The target is a small protein known only as a conserved domain protein. The site is a face of β-strands bordered by loops, with a hydrophobic middle and a more polar rim, and the binder is an 83-residue minibinder that lays its own strands across it. All structures and effects on binding here are computed rather than measured, so they may not hold in an experiment.

Target sequence: MKMAKETIYRYSLRTASNCWLGEVILTDSKEFFAMTDWGNFNYCWSIQEDIRKFILHLDEDYFSRKMFQSVSYQCSTKKMEDCCKRFASKVLPALKEAIKKELVNTEE

Starting binder sequence: GEFRYVIRAELRYSADGRMYDAIIRVRQVGGKSEYTVIVPNAWEVELSPNHVFVAVHPDGDPRKPAIVIIRKADLEEAAREAQ

Folding the sequences together gives this model.
Amino acid sequence: MKMAKETIYRYSLRTASNCWLGEVILTDSKEFFAMTDWGNFNYCWSIQEDIRKFILHLDEDYFSRKMFQSVSYQCSTKKMEDCCKRFASKVLPALKEAIKKELVNTEE
Amino acid sequence: GEFRYVIRAELRYSADGRMYDAIIRVRQVGGKSEYTVIVPNAWEVELSPNHVFVAVHPDGDPRKPAIVIIRKADLEEAAREAQ
């Protein structure tokens, strides 16, 4: 049996009104996956930094463009781009809050 | 030696007609056989550099979202051992 240590971070995100937004997975190999009722988004960053700390510094516009890159071949470019912008505006703040809570608890 | 693998995935309407199955196929480059993993109650499957992610509804309940995460390295090892 060949084993390598790997950490997976899972976040179950909700909107400010406590509605389920989606499930997000982050991996030590800098992968991102999100599952929602209207679709999935994935991306993998070529970075050396802890993906959680990297995400804390992202702006919504950058995040939206990366999500759009992962799906743009499947549907109308403008409608999908607008969808990615709306999705990013909800997912990224919620994800950052979840990461911040996790990192504060770990440090204490 | 080190081997190369091709991993591909698709959704297929399940045999009972209620949900999709995620069908993940692993083939060693130059090999003659294909290793298959089936994840039931799926509605999306995505290949990432190191993992396969499968969005599922446990027990077929659309109110219960979950993600099955499979390491590509584990799929490749299983395929190799099944040769």

The middle of the target's site consists of Ile25, Phe33 and Met35, covered by binder Phe53, Ala55, Pro65, Ile67 and Ile69. On one side, binder Trp43 and Glu44 meet target Asn40. On the other, binder Ser48, Asn50 and His51 gather around target Glu31. Each candidate is compared with the parent sequence, meaning the best design so far.

Trp43→Glu scores far below the starting sequence. The binder's tryptophan rests against target Met35 and Asn40, and with glutamate there the complex has no reliable modelled arrangement. In this sequence, the interface seems to depend on the broad surface of the indole ring. Trp43 stays.

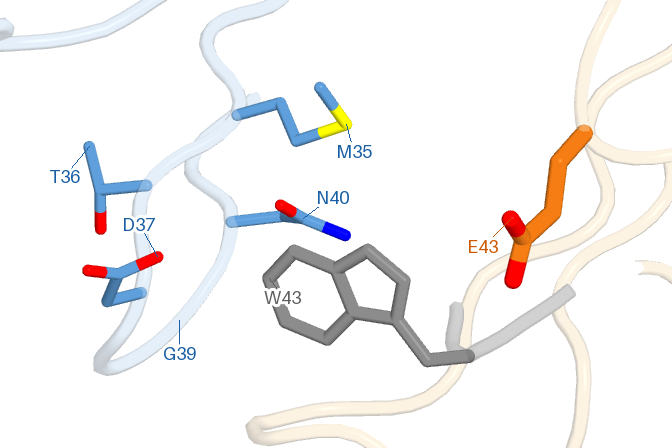
Trp43→Glu is laid onto the parent's pose near target Met35 and Asn40, with the old side chain gray, the new one orange and target residues blue. These views use one predicted model apiece and draw its polar contacts as dashes; the text follows the consensus of the predictions, so the two can differ.

Ala66→Tyr is predicted to bind more weakly and is dropped. The alanine, on the binder's fifth strand, only grazes target Met35, so there is little direct contact to lose. The tyrosine variant cannot be placed with confidence. A large ring may be hard to accommodate here, but the contacts do not settle the cause.

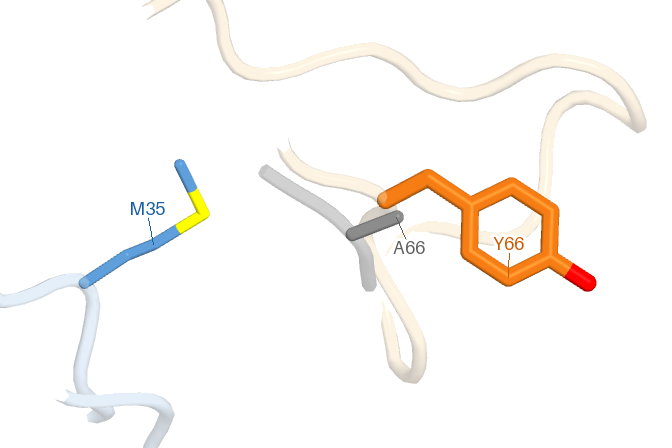
Ala66→Tyr is shown beside target Met35.

Trp43→Lys is predicted to destabilize the complex severely, so the parent is unchanged. The ring that lies against target Met35 and Asn40 is again removed, and again no dependable binding mode emerges. Since opposite charges fare alike in this background, the lost aromatic packing is a likelier cause than the sign of the charge.

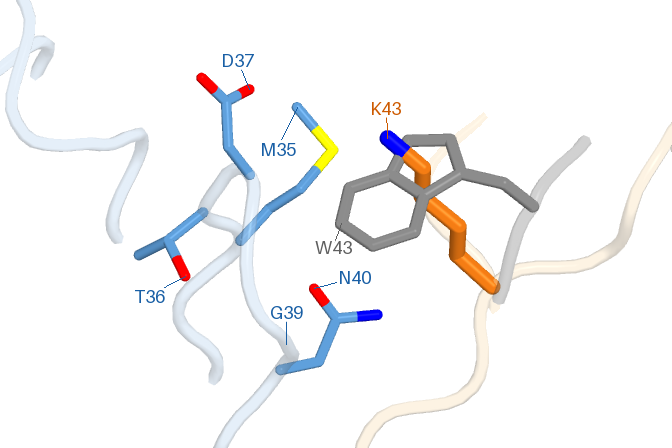
Trp43→Lys is overlaid on the parent's pose, with target Met35, Asp37 and Asn40 nearby.

With His51→Lys, the modelled interface deteriorates, and the histidine is retained. It hydrogen-bonds to target Glu6 and Glu31, sits against Thr27 and Glu31, and also reaches Glu31 through a backbone hydrogen bond. Lysine might look attractive beside these acidic residues, yet its variant has an uncertain pose. A compact, rigid ring probably supplies a geometry that a flexible charged chain does not.

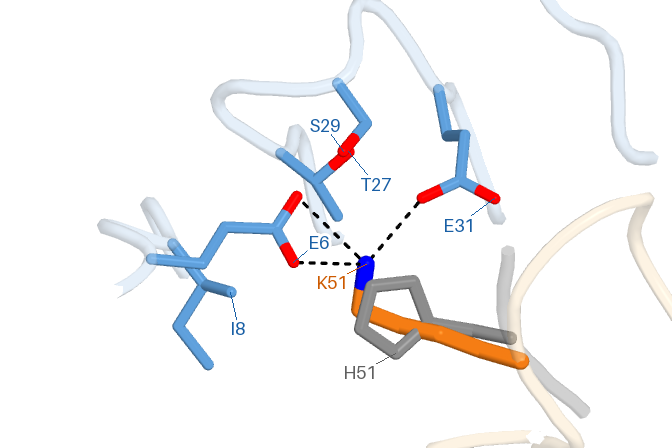
His51→Lys appears among target Glu6, Thr27 and Glu31.

Glu44→Asp is predicted to bind much more tightly and becomes the parent sequence. Glutamate simply leans on target Asn40, whereas aspartate keeps that contact and adds a hydrogen bond to it. Elsewhere, binder Leu47 gains a backbone hydrogen bond to target Asn42, and binder Phe53 comes against target Glu31. The charge is the same, so shortening the side chain by one methylene may let the binder's third strand settle more snugly.

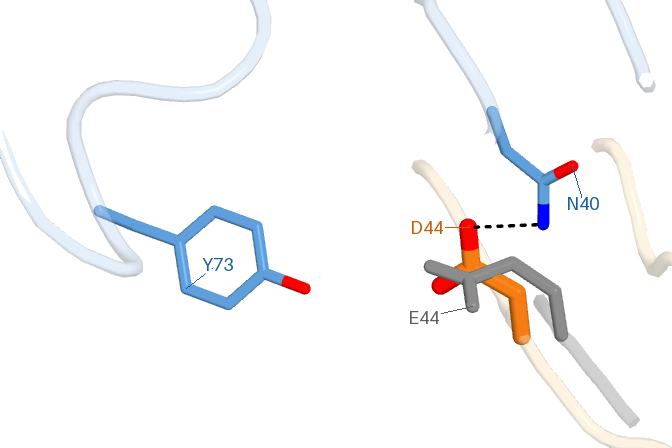
Glu44→Asp is drawn with target Asn40 and Tyr73.

Ile69→Phe scores far below this new parent and is discarded. Both side chains touch target Ile8 and Ile25, so the contact partners alone do not explain the drop. One plausible reading is that a rigid phenyl ring is too bulky for the space between the sheets, even though its hydrophobicity suits the neighbors.

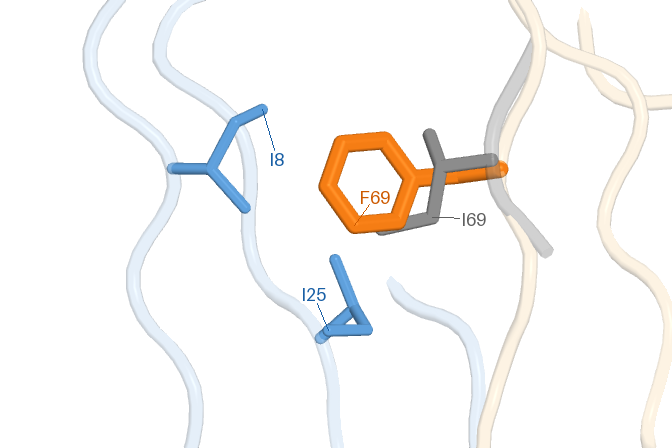
Ile69→Phe is shown facing target Ile8 and Ile25.

Phe53→Ile is predicted to be very harmful and is not kept. From the binder's fourth strand, the phenylalanine spans target Ile25, Glu31 and Phe33. With isoleucine, the binder has no well-defined position on the target. A shorter, β-branched side chain presumably cannot cover the same area or offer an aromatic partner to target Phe33.

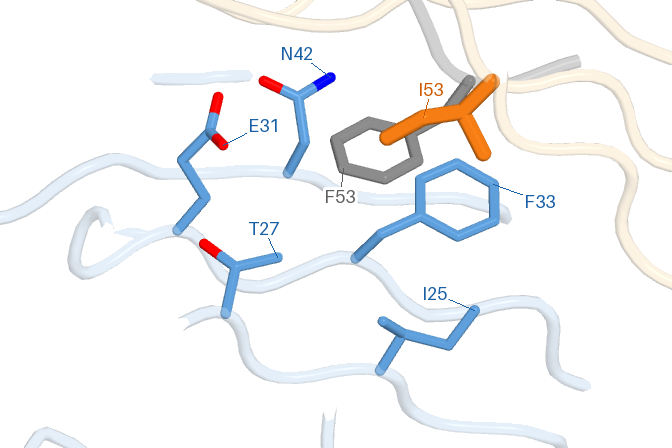
Phe53→Ile is pictured with target Ile25, Thr27, Glu31 and Phe33.

Phe53→Met is predicted to bind far more weakly, leaving Phe53 in place. Methionine is longer and more adaptable than isoleucine, but it yields no trustworthy pose to replace the ring's contacts with target Ile25, Glu31 and Phe33. This suggests that the position needs a flat aromatic shape as well as hydrophobicity.

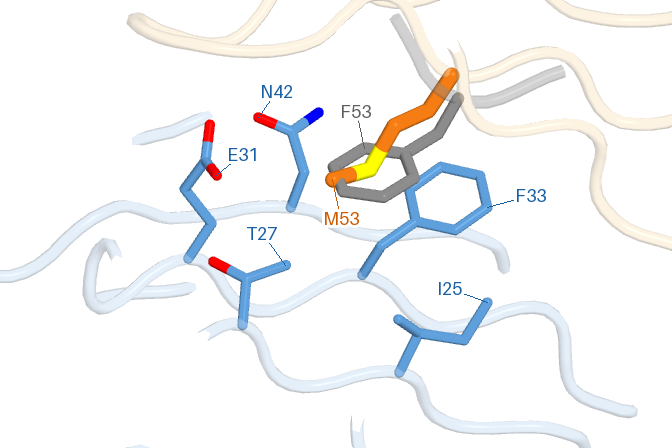
Phe53→Met is seen against target Ile25, Thr27, Glu31 and Phe33.

Arg71→Leu is predicted to destabilize the complex, so the arginine remains. It forms a salt bridge with target Glu6, while leucine makes no consistent contact with the target. Binder Asn50 picks up some packing against target Ser29, apparently too little to offset the missing charge pair.

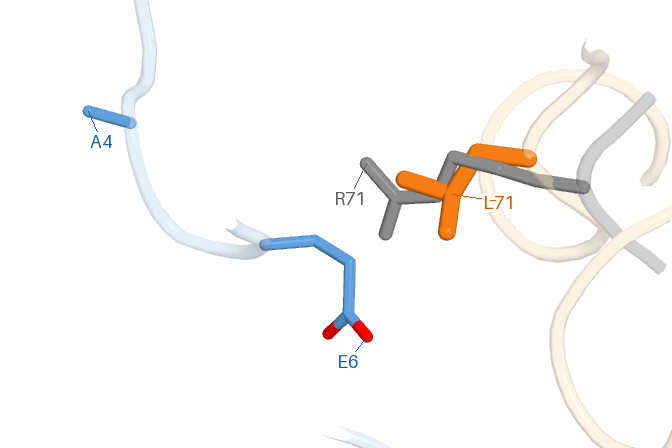
Arg71→Leu is displayed near target Ala4 and Glu6.

With Ile69→Val, the modelled interface improves, and the mutation joins Asp44 in the parent sequence. Valine still touches target Ile8 and Ile25. The gains appear at other binder positions: Asn50 now nestles against target Ser29, Phe53 against target Thr27, and Ala55 against target Phe33. Taken with the phenylalanine candidate at position 69, this suggests a tight space where a smaller, strand-friendly side chain lets the surrounding surfaces close up.

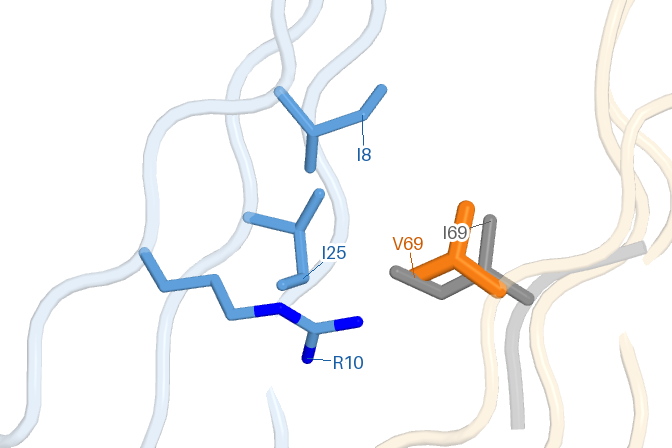
Ile69→Val is shown with target Ile8, Arg10 and Ile25.

Phe53→Glu scores far below the parent and is set aside. The ring by now contacts target Ile25, Thr27, Glu31 and Phe33, and the glutamate variant cannot be reliably positioned. Beyond removing the aromatic surface, the mutation would put a carboxylate on a largely nonpolar patch next to target Glu31, where both desolvation and repulsion are likely costs.

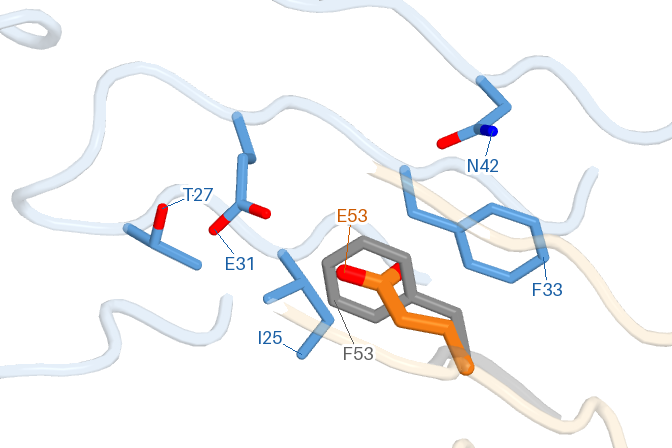
Phe53→Glu is superimposed on the parent's pose beside target Ile25, Thr27, Glu31 and Phe33.

Trp43→Glu, now made in a parent carrying Asp44 and Val69, is predicted to be helpful and is carried forward. Glutamate preserves the contact with target Met35 and exchanges the tryptophan's packing against target Asn40 for a hydrogen bond. Binder His57 also comes into contact with target Met35.

The same mutation scores far below the starting sequence when made alone, so its effect depends on the background. Perhaps Glu44→Asp + Ile69→Val seats the binder well enough that it can spare the indole and profit from a polar contact. No candidate separates which of those mutations permits the switch.

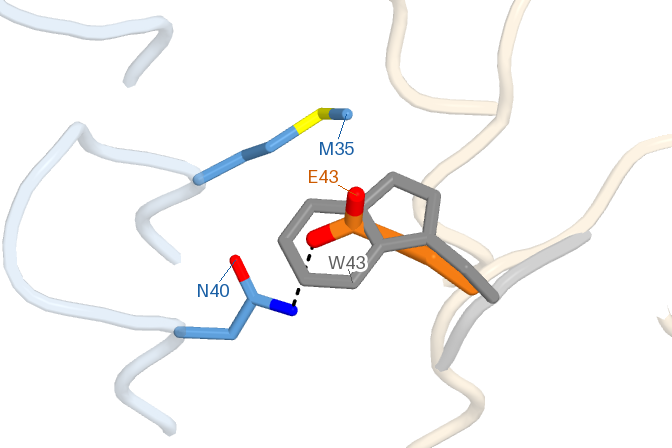
Trp43→Glu is drawn next to target Met35 and Asn40.

Asn50→Tyr makes the modelled interface deteriorate sharply and is rejected. In its binder loop, asparagine both touches and hydrogen-bonds to target Ser29. Tyrosine lies against target Ser29 and Glu31 and keeps the backbone hydrogen bond to Glu31, but the bond to Ser29 is gone. The binder also shifts, separating its Pro49 from target Glu31, its Phe53 from target Thr27, and its His57 from target Met35. Extra bulk in this loop appears to disturb the fit across the site.

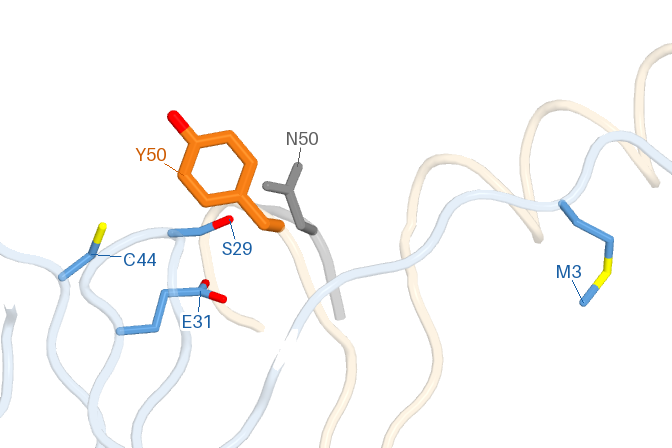
Asn50→Tyr appears with target Ser29, Glu31 and Cys44.

Asp44→Trp is predicted to be harmless but no real gain, so Asp44 stays. Tryptophan gives up the hydrogen bond to target Asn40 while still touching that residue, and it extends to target Phe33. The backbone hydrogen bond between binder Leu47 and target Asn42 is lost as well. Added nonpolar contact may roughly balance the polar losses.

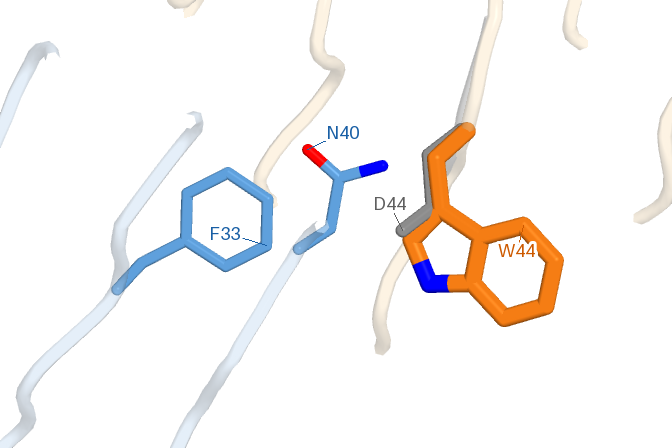
Asp44→Trp is pictured alongside target Phe33 and Asn40.

Ile67→Tyr is predicted to bind much more weakly and is not adopted. The isoleucine sits at the heart of the site, against target Glu23, Ile25, Phe33 and Met35, with a backbone hydrogen bond to target Arg10. The tyrosine variant's placement is unresolved. A large ring with a polar tip probably does not fit so enclosed a position.

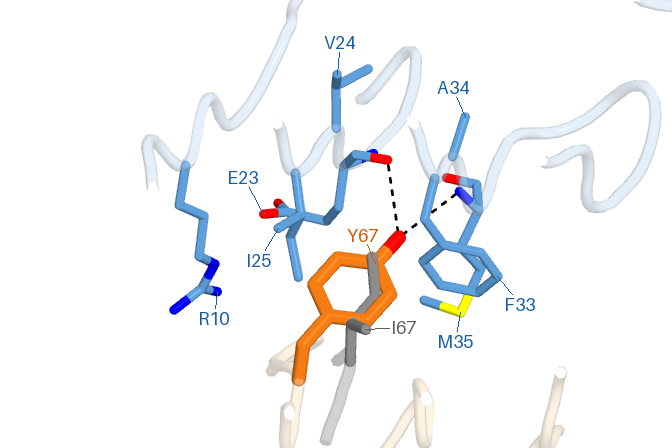
Ile67→Tyr is shown amid target Arg10, Glu23, Ile25, Phe33 and Met35.

Asp44→Asn scores about level with the parent, which keeps its aspartate. Asparagine remains against target Asn40 without hydrogen-bonding to it. Together with the tryptophan candidate, this implies that neither that bond, the negative charge nor a short side chain is essential at position 44 in this parent. Binder Glu43 now bonds to target Asn40 too, which may make its neighbor less critical.

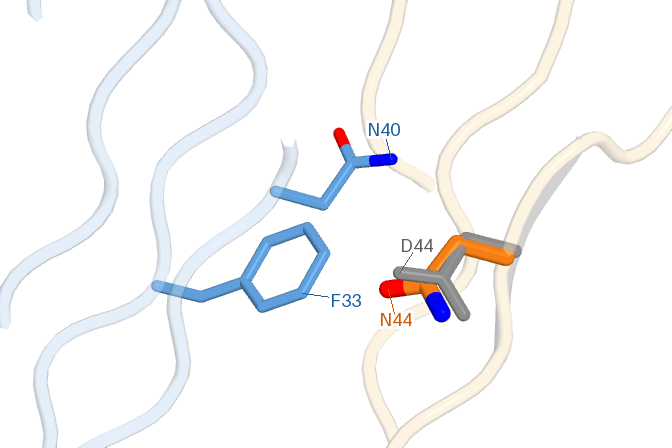
Asp44→Asn is seen beside target Phe33 and Asn40.

Ile67→Leu is predicted to be harmful, and isoleucine is retained. Leucine keeps the backbone hydrogen bond to target Arg10 and the contacts with target Glu23, Ile25, Phe33 and Met35, and even adds Val24. The contacts therefore do not account for the result. Isoleucine's β-branched shape may suit the strand and the pocket better than either leucine or tyrosine.

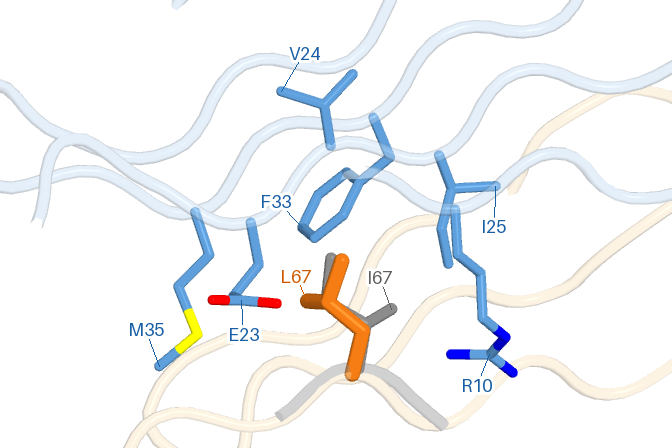
Ile67→Leu is drawn with target Arg10, Glu23, Val24, Ile25, Phe33 and Met35.

The best design overall is Trp43→Glu + Glu44→Asp + Ile69→Val. It scores far above the starting sequence, and its interface is predicted with confidence.

Final binder sequence: GEFRYVIRAELRYSADGRMYDAIIRVRQVGGKSEYTVIVPNAEDVELSPNHVFVAVHPDGDPRKPAIVVIRKADLEEAAREAQ

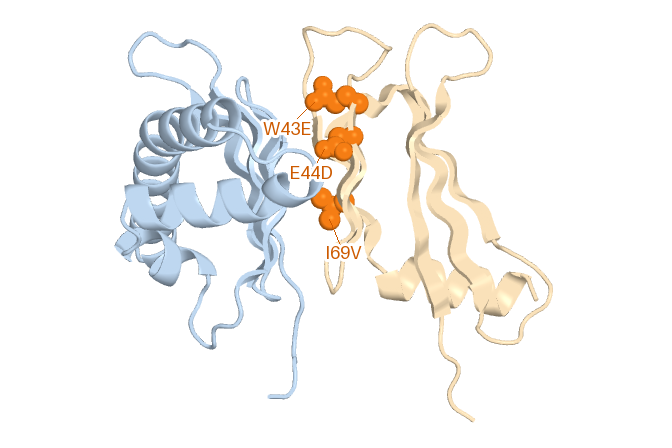
The whole final complex is shown with the target pale blue, the binder pale orange and the side chains that differ from the start as orange spheres.

For this target, the predictions favor a closely fitted hydrophobic center over its Ile25, Phe33 and Met35. On the binder, that means an aromatic phenylalanine at 53, a β-branched isoleucine at 67 and a small valine at 69. At the rim they favor specific polar partners: binder Asn50 for target Ser29, binder His51 for target Glu31, and a positive Arg71, which can pair with target Glu6. Near target Asn40, they prefer aspartate to glutamate at binder position 44, although asparagine and tryptophan do about as well in the final background. Glutamate at 43 is favored with Asp44 and Val69 present, and strongly disfavored in the starting sequence.

The predictions argue against large rings at binder positions 50, 66, 67 and 69, against aliphatic or acidic replacements for Phe53, and against lysine at 51 or leucine at 71. Even leucine for isoleucine at 67 carries a predicted cost, so in the center of this site, shape appears to matter as much as hydrophobicity.